# Nanobody variants against a Bacillus YolD-like protein

The nanobody covers a surface of a Bacillus YolD-like family protein where a long helix lies beside short strands and a loop. Glutamates and nonpolar residues share the helix, phenylalanines lie nearby, and the loop offers polar side chains. All structures and binding outcomes here are computed predictions, and none comes from an experiment.

Target sequence: MMLPEHVSLLRELESNRNRMKRPVLDMSQIEDMERVICEAMEFNMPVQFAVFKPLPFLNGVEMGEVIYIEGKIHYINQTRKVFHVVDSKGDTNLIKFEDVVGVKAK

Starting nanobody (VHH) sequence: EVQLVESGGGVVQPGGSLRLSCAASGFTLGNYPVYWYRQAAGIERELIASILGEGITYYVDSVKGRFTISRDNSENTMYLQMNSLRAEDTGLYYCAAGHLFSEPYGLSLYWGQGTLVTVSS

Predicted starting complex, target first:
Amino acid sequence: MMLPEHVSLLRELESNRNRMKRPVLDMSQIEDMERVICEAMEFNMPVQFAVFKPLPFLNGVEMGEVIYIEGKIHYINQTRKVFHVVDSKGDTNLIKFEDVVGVKAK
Amino acid sequence: EVQLVESGGGVVQPGGSLRLSCAASGFTLGNYPVYWYRQAAGIERELIASILGEGITYYVDSVKGRFTISRDNSENTMYLQMNSLRAEDTGLYYCAAGHLFSEPYGLSLYWGQGTLVTVSS
């Protein structure tokens, strides 16, 4: 039987394997993502967002992990700079513009 | 100086039509995706129509079939043709040009100041 602190340590080690710097996107990647978003909204298709989830800075460097959120884009809030994405359970996920590092149609 | 100026708003009866114009100065409109947003009272601004550089269009369901977004690059102007207007179409209409989520990547989204459309009998 593993002690609770051993399970917690194992989960931490697995999480650290996924840590990365925030991806830097070029213009072509941004344009491709915009095309996918617009087509998906026009045809009411679900998309999968790749979202950078920041973690505490390490030696002054922003680190994080990429998580995936799937749903339909209900609305784009340009003032607050977030996507409102409704998943298959009907829950709304707010995804910040600055955290989107990829998007593809499902 | 970069500027977008909307015009063509006004008061119209239900079932009527309006054509909104958005003239660009200080940049070439044809080099950017273009958008129309609408803001009704008490609601945040919503994207209602767009044209991407490849000519891909989007319309929100509530305006699809009634509104047409277009662009005339020789006049550096974009348009929104609004037909079969309904009371629910009342609001401030904004044009925009640029990229949807551009600020974190050092790109600009340019906005007009809005033109009011009122649909009432």

Numbering is sequential along each chain rather than by an antibody scheme. In the starting model, the binder's third variable loop, CDR3, sets Phe101 among target Met33, Glu34, Ile37, Phe83 and Phe97. CDR2 lies along the helix near target Cys38 and Glu42, while the framework meets target Tyr75, Asn77 and Gln78.

## 1. H99R

Predicted affinity decreases with H99R, in CDR3. The binder's His99 rests against target Met27, Glu31 and Glu34 and hydrogen bonds to Glu34. A positive charge might seem suited to these glutamates, but the arginine design has no reliable docked position. Its longer side chain may not fit. The starting sequence remains the best design so far.

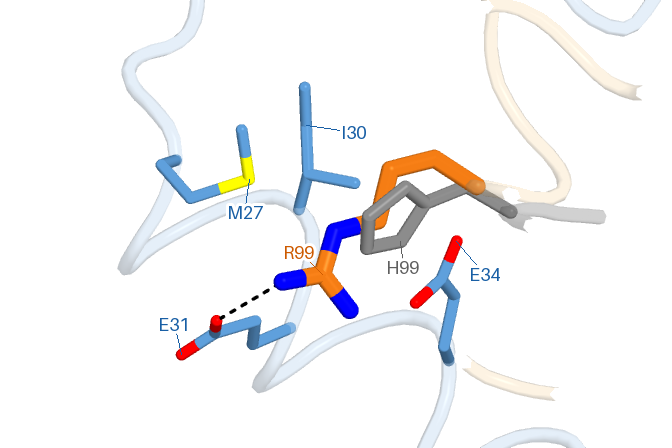
H99R beside target Met27, Ile30, Glu31 and Glu34, with the old side chain gray, the new one orange and the target's residues blue. Dashes in these pictures mark polar contacts in a single prediction; only those that persist from model to model count as bonds in the text.

## 2. Y58L

The CDR2 replacement Y58L leaves predicted affinity about the same. Tyrosine lies against target Met41 and Glu42, whereas leucine meets Cys38, Glu39 and Glu42. In this pose, one set of helix contacts appears to be worth about as much as the other. Tyr58 stays.

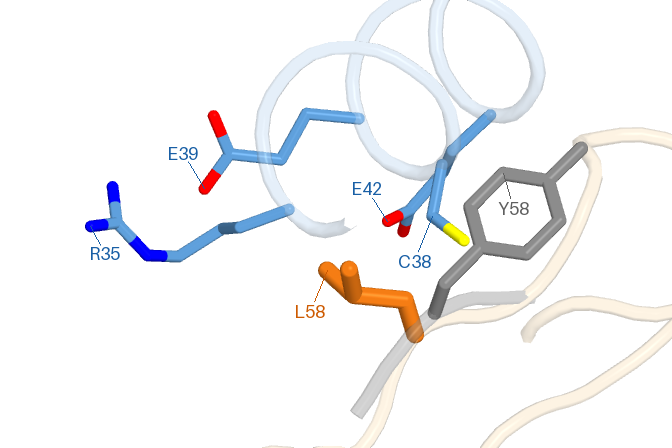
Y58L with target Arg35, Cys38, Glu39 and Glu42, the old binder superimposed on the new pose.

## 3. L100K

With L100K in CDR3, predicted affinity decreases. The binder's Leu100 touches target Glu34, and its backbone hydrogen bonds to Glu34 and Gln78. Lysine could in principle keep those backbone bonds, yet the design's placement becomes uncertain. A charge may be costly so near the nonpolar part of the helix. Leucine is kept.

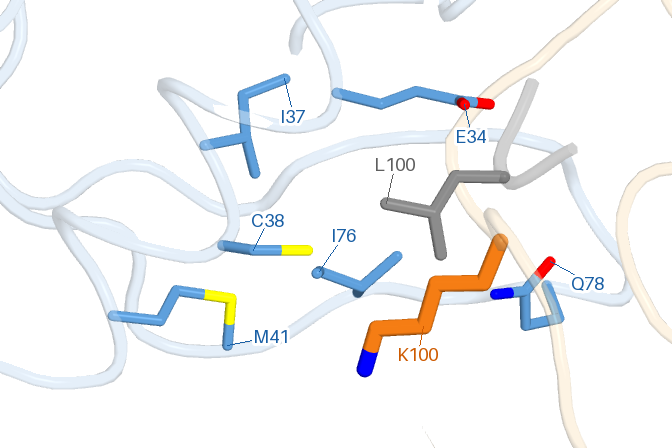
L100K among target Glu34, Ile37, Cys38, Met41, Ile76 and Gln78.

## 4. H99K

H99K decreases predicted affinity and is set aside. No dependable complex emerges to show what becomes of the histidine's contacts with target Met27, Glu31 and Glu34. Together with the arginine result, this suggests that nearby acids are not enough to make a long, positive side chain useful here.

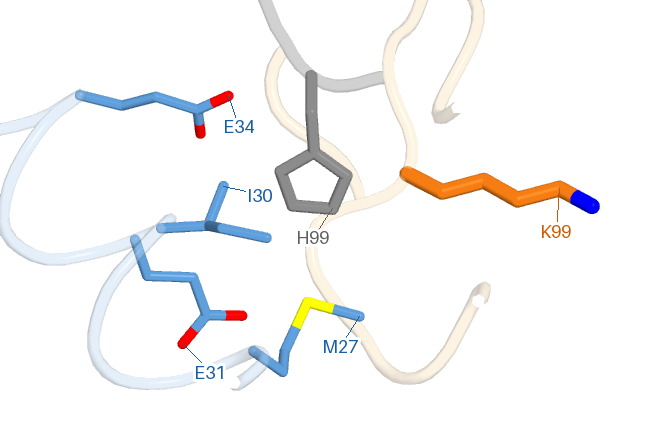
H99K overlaid on the earlier design's pose, with target Met27, Ile30, Glu31 and Glu34.

## 5. E103Q

Predicted affinity holds roughly steady after E103Q, in CDR3. The binder's Glu103 forms a salt bridge with target Lys81, while neutral glutamine only grazes target Leu25 and Glu98. Neighboring CDR3 residues also lose some packing, but the backbone of binder Gly106 gains a hydrogen bond to Lys81, which may compensate. Glu103 is retained.

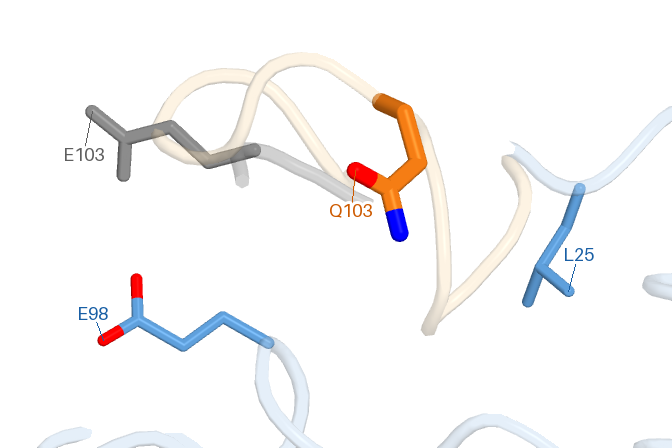
E103Q with target Leu25 and Glu98, the old binder superimposed on the new pose.

## 6. H99G

With H99G, predicted affinity increases. Glycine gives up the histidine's packing and hydrogen bond, keeping only a faint contact with target Glu34, and the nanobody shifts on the surface. Binder Tyr37 leaves target Gln78, and binder Glu44 loses its hydrogen bond to target Asn77. In exchange, the binder's Leu47 lies against Gln78, its Ser50 hydrogen bonds to that residue, and its Glu54 reaches target Glu42.

Removing the side chain plausibly gives CDR3 the room or flexibility to settle differently, which arginine and lysine would not provide. This becomes the best design so far.

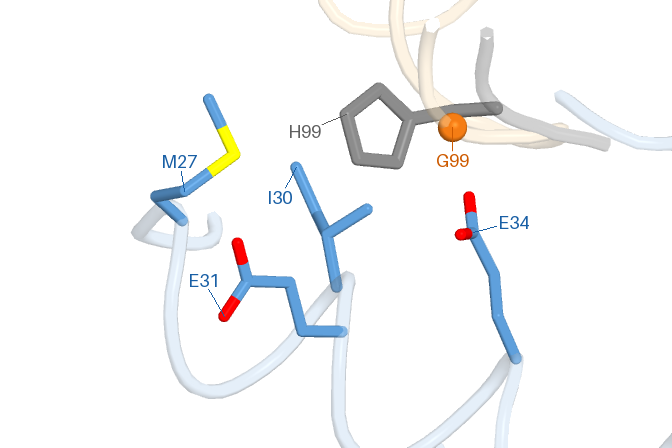
H99G next to target Met27, Ile30, Glu31 and Glu34.

## 7. Y58H

Y58H, made on the Gly99 design, brings a large decrease in predicted affinity. In the shifted pose, binder Tyr58 has moved from the helix to the polar loop, where it lies against target Gln78 and hydrogen bonds to both the backbone and side chain of Thr79. The histidine design cannot be placed with confidence. Its shorter side chain probably cannot reach as far as the tyrosine hydroxyl. Tyr58 stays.

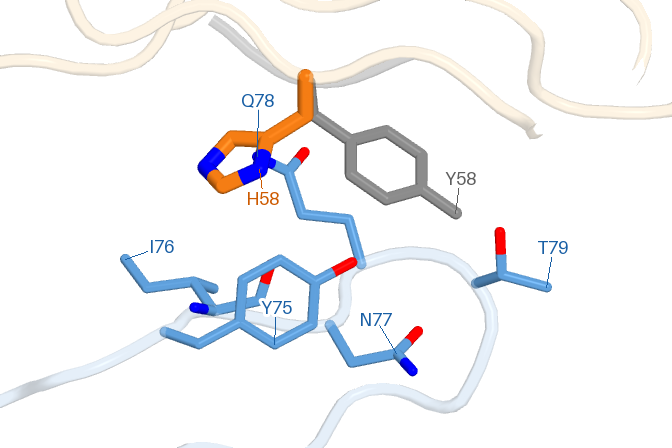
Y58H overlaid on the earlier design's pose, with target Tyr75, Ile76, Asn77, Gln78 and Thr79.

## 8. L100I

Predicted affinity decreases sharply with L100I. Binder Leu100 now nestles against target Glu34, Gln78, Phe83 and Phe97, with its backbone still bonded to Glu34. Isoleucine yields no trustworthy pose and is dropped. It matches leucine in size but branches closer to the backbone, so shape seems to matter here as well as hydrophobicity.

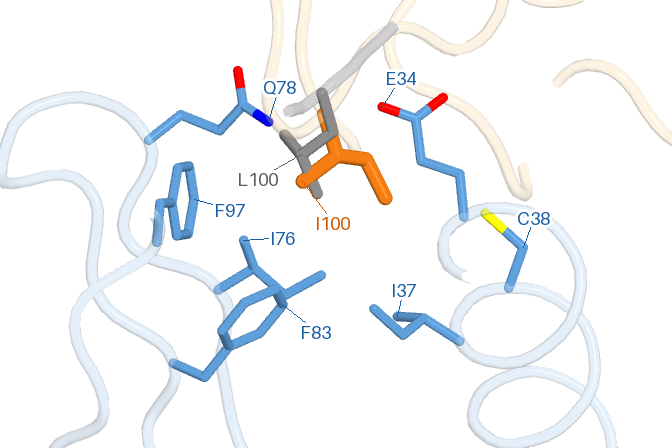
L100I among target Glu34, Ile37, Cys38, Ile76, Gln78, Phe83 and Phe97.

## 9. P33N

In CDR1, P33N makes little difference to predicted affinity. Proline only brushes target Glu34, whereas asparagine hydrogen bonds to it, and binder Leu52 gains contact with target Gln78. The new bond may merely repay the cost of taking both polar groups out of water. The replacement is not carried forward.

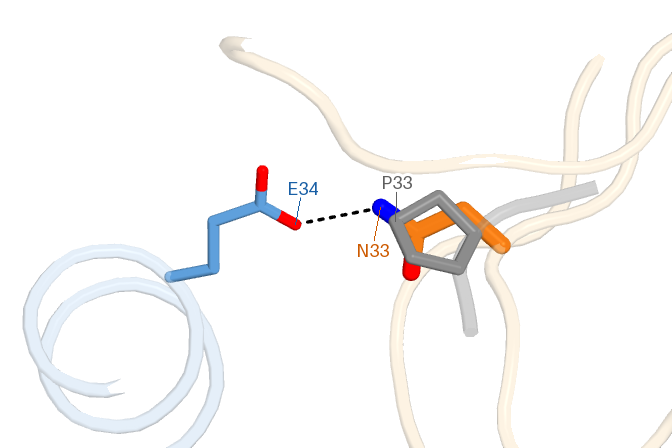
P33N beside target Glu34.

## 10. G55S

The CDR2 replacement G55S increases predicted affinity. Neither glycine nor serine keeps a lasting contact with the target, and elsewhere binder Glu54 stops packing against target Glu42. The contacts do not clearly explain the gain, though serine may steady the loop by restricting its backbone. Ser55 joins Gly99 in the best design so far.

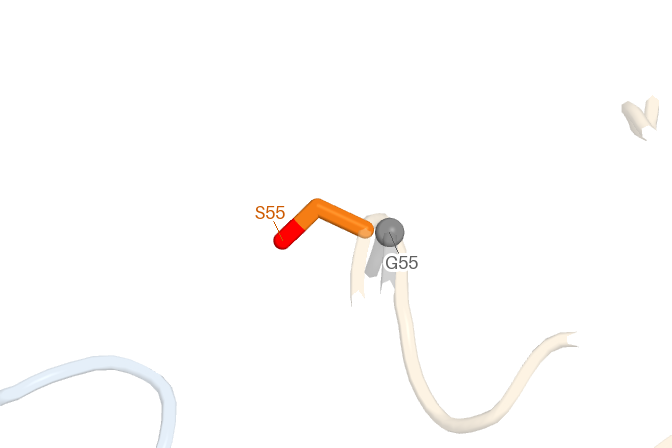
G55S, with no target residue near enough to be drawn.

## 11. L100V

A large decrease in predicted affinity follows L100V. Leucine reaches target Gln78, Phe83 and Phe97 while its backbone bonds to Glu34, but the valine design finds no convincing binding position. Valine is shorter and shares isoleucine's early branch, which supports the idea that this site needs leucine's particular shape. Leu100 remains.

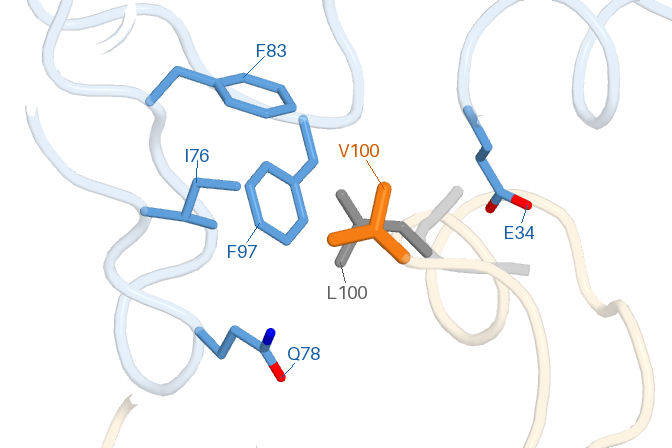
L100V with target Glu34, Ile76, Gln78, Phe83 and Phe97.

## 12. P104V

Predicted affinity increases greatly with P104V, in CDR3. Proline and valine both sit against target Phe97 and Glu98, so a change of partners cannot account for it. Valine keeps a compact nonpolar side chain while releasing the constraint of proline's ring, which may let the loop fit more closely. The best design so far now carries Gly99, Ser55 and Val104.

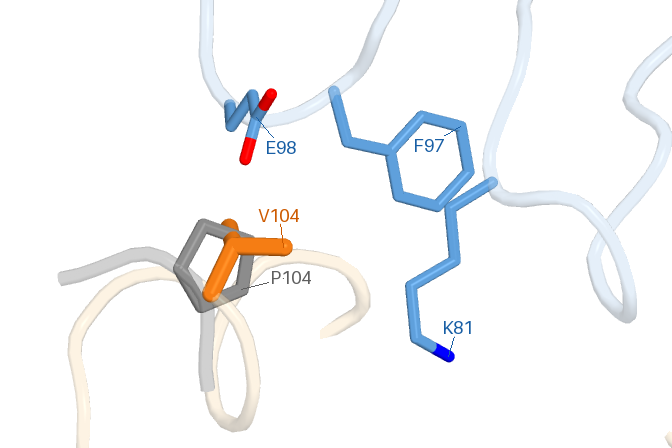
P104V near target Lys81, Phe97 and Glu98.

## 13. Y58D

With Y58D, predicted affinity decreases steeply. The binder's tyrosine spans target Tyr75, Asn77 and Gln78 and hydrogen bonds to Thr79. Aspartate touches and hydrogen bonds to Tyr75 alone. Some packing is gained elsewhere, but apparently too little to replace the ring's broad contact and its bonds to Thr79. Tyrosine is kept.

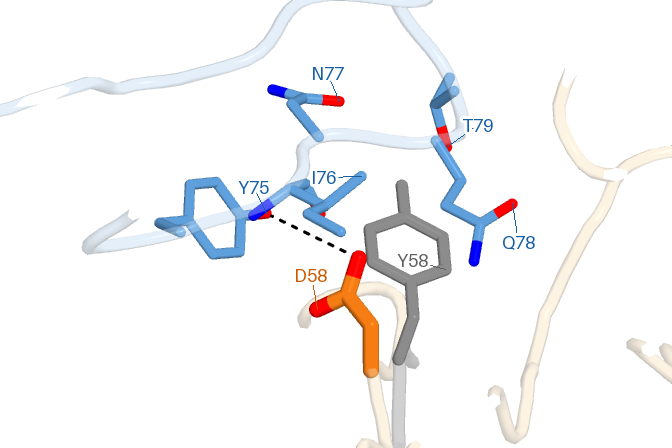
Y58D facing target Tyr75, Ile76, Asn77, Gln78 and Thr79.

## 14. Y35N

Y35N, in CDR1, strongly decreases predicted affinity and is discarded. Both side chains make only glancing contact with target Gln78, although binder Ile56 loses its packing against target Cys38. These small differences hardly explain so large an effect. The tyrosine ring may support the nanobody's own binding loops.

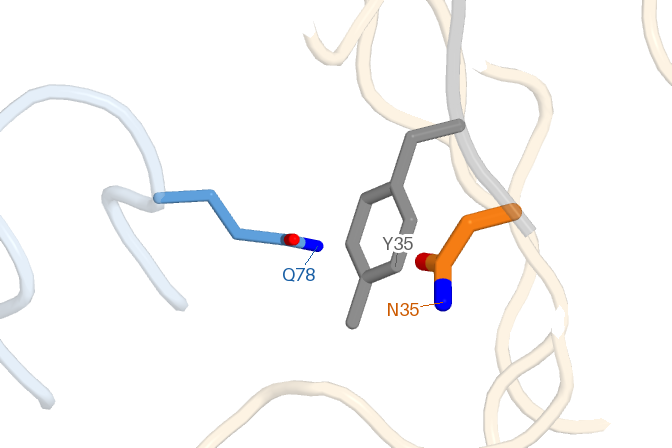
Y35N beside target Gln78.

## 15. E54S

Predicted affinity is essentially unchanged by E54S, in CDR2. Binder Glu54 makes a backbone hydrogen bond to target Glu42, with their negative charges close together. Serine removes that pairing and also hydrogen bonds to Glu42. The repulsion is perhaps mild to begin with, and Glu54 stays.

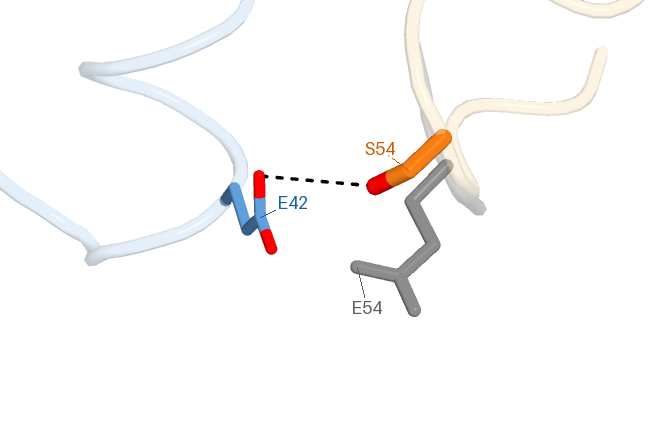
E54S beside target Glu42.

## 16. Y58W

The replacement Y58W decreases predicted affinity. Tryptophan keeps contact with target Tyr75 and Gln78 and hydrogen bonds to Tyr75, but it lacks tyrosine's contact with Asn77 and bonds to Thr79. Binder Leu100 also loses touch with Gln78. A large ring may explain why the decrease is milder than with histidine or aspartate, but tyrosine is still preferred.

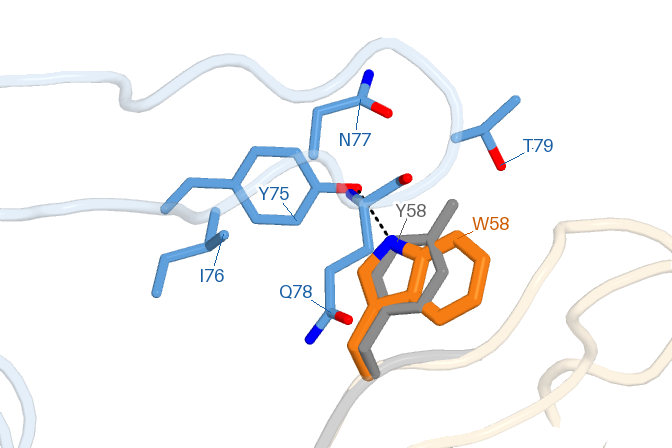
Y58W facing target Tyr75, Ile76, Asn77, Gln78 and Thr79.

## 17. V104H

After V104H, predicted affinity decreases. Histidine stays against target Glu98 and adds a hydrogen bond to its backbone, but loses valine's contact with target Phe97. A larger, more polar side chain seems a poor trade for that nonpolar fit. Val104 is retained.

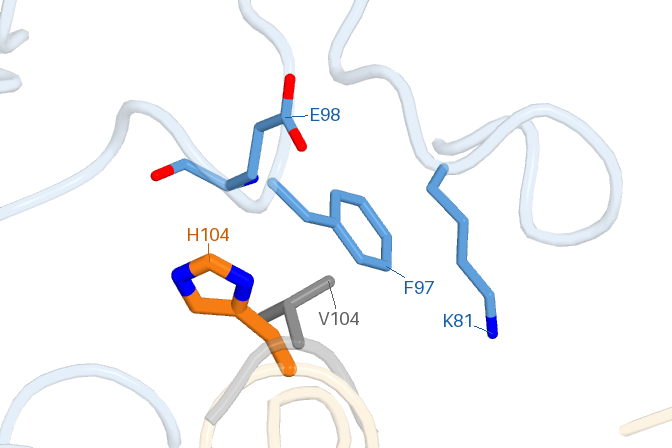
V104H near target Lys81, Phe97 and Glu98.

## The best design and what the target favors

The best design overall combines G55S, H99G and P104V. Its predicted affinity is far higher than that of the start, and its interface is modelled with confidence.

Final sequence: EVQLVESGGGVVQPGGSLRLSCAASGFTLGNYPVYWYRQAAGIERELIASILGESITYYVDSVKGRFTISRDNSENTMYLQMNSLRAEDTGLYYCAAGGLFSEVYGLSLYWGQGTLVTVSS

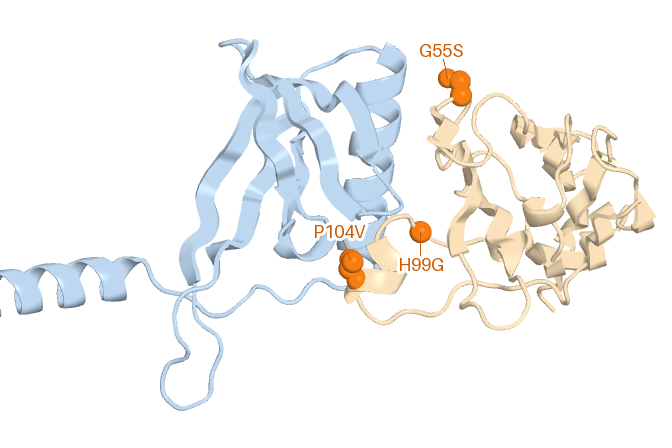
The whole final complex, with the target pale blue, the binder pale orange and the side chains that differ from the start as orange spheres.

The predictions favor a binder that covers the nonpolar patch around target Phe83 and Phe97 with leucine at position 100 and phenylalanine at 101, both bonding through their backbones to target Glu34. Compact valine at binder position 104 extends that cover. Binder Tyr105 meets target Leu25, Ile30 and Val100, binder Leu107 meets target Met27, and binder Ile56 lies along the helix, though these side chains, like Phe101, are never varied.

At the target's polar loop, the favored pose calls for tyrosine at binder position 58, which combines broad packing with hydrogen bonds to target Thr79. Binder Leu47 and Ser50 engage target Gln78 alongside it. Positions with little or no direct contact matter too, with the predictions preferring Gly99, Ser55 and Tyr35 in the binder.

The predictions disfavor long positive side chains at binder position 99, lysine or early branching at 100, histidine at 104, asparagine at 35, and histidine, aspartate or tryptophan at 58. The polar replacements tried at 33, 54 and 103 change little, which suggests that shape and loop fit count for more on this surface than an extra hydrogen bond or a better matched charge.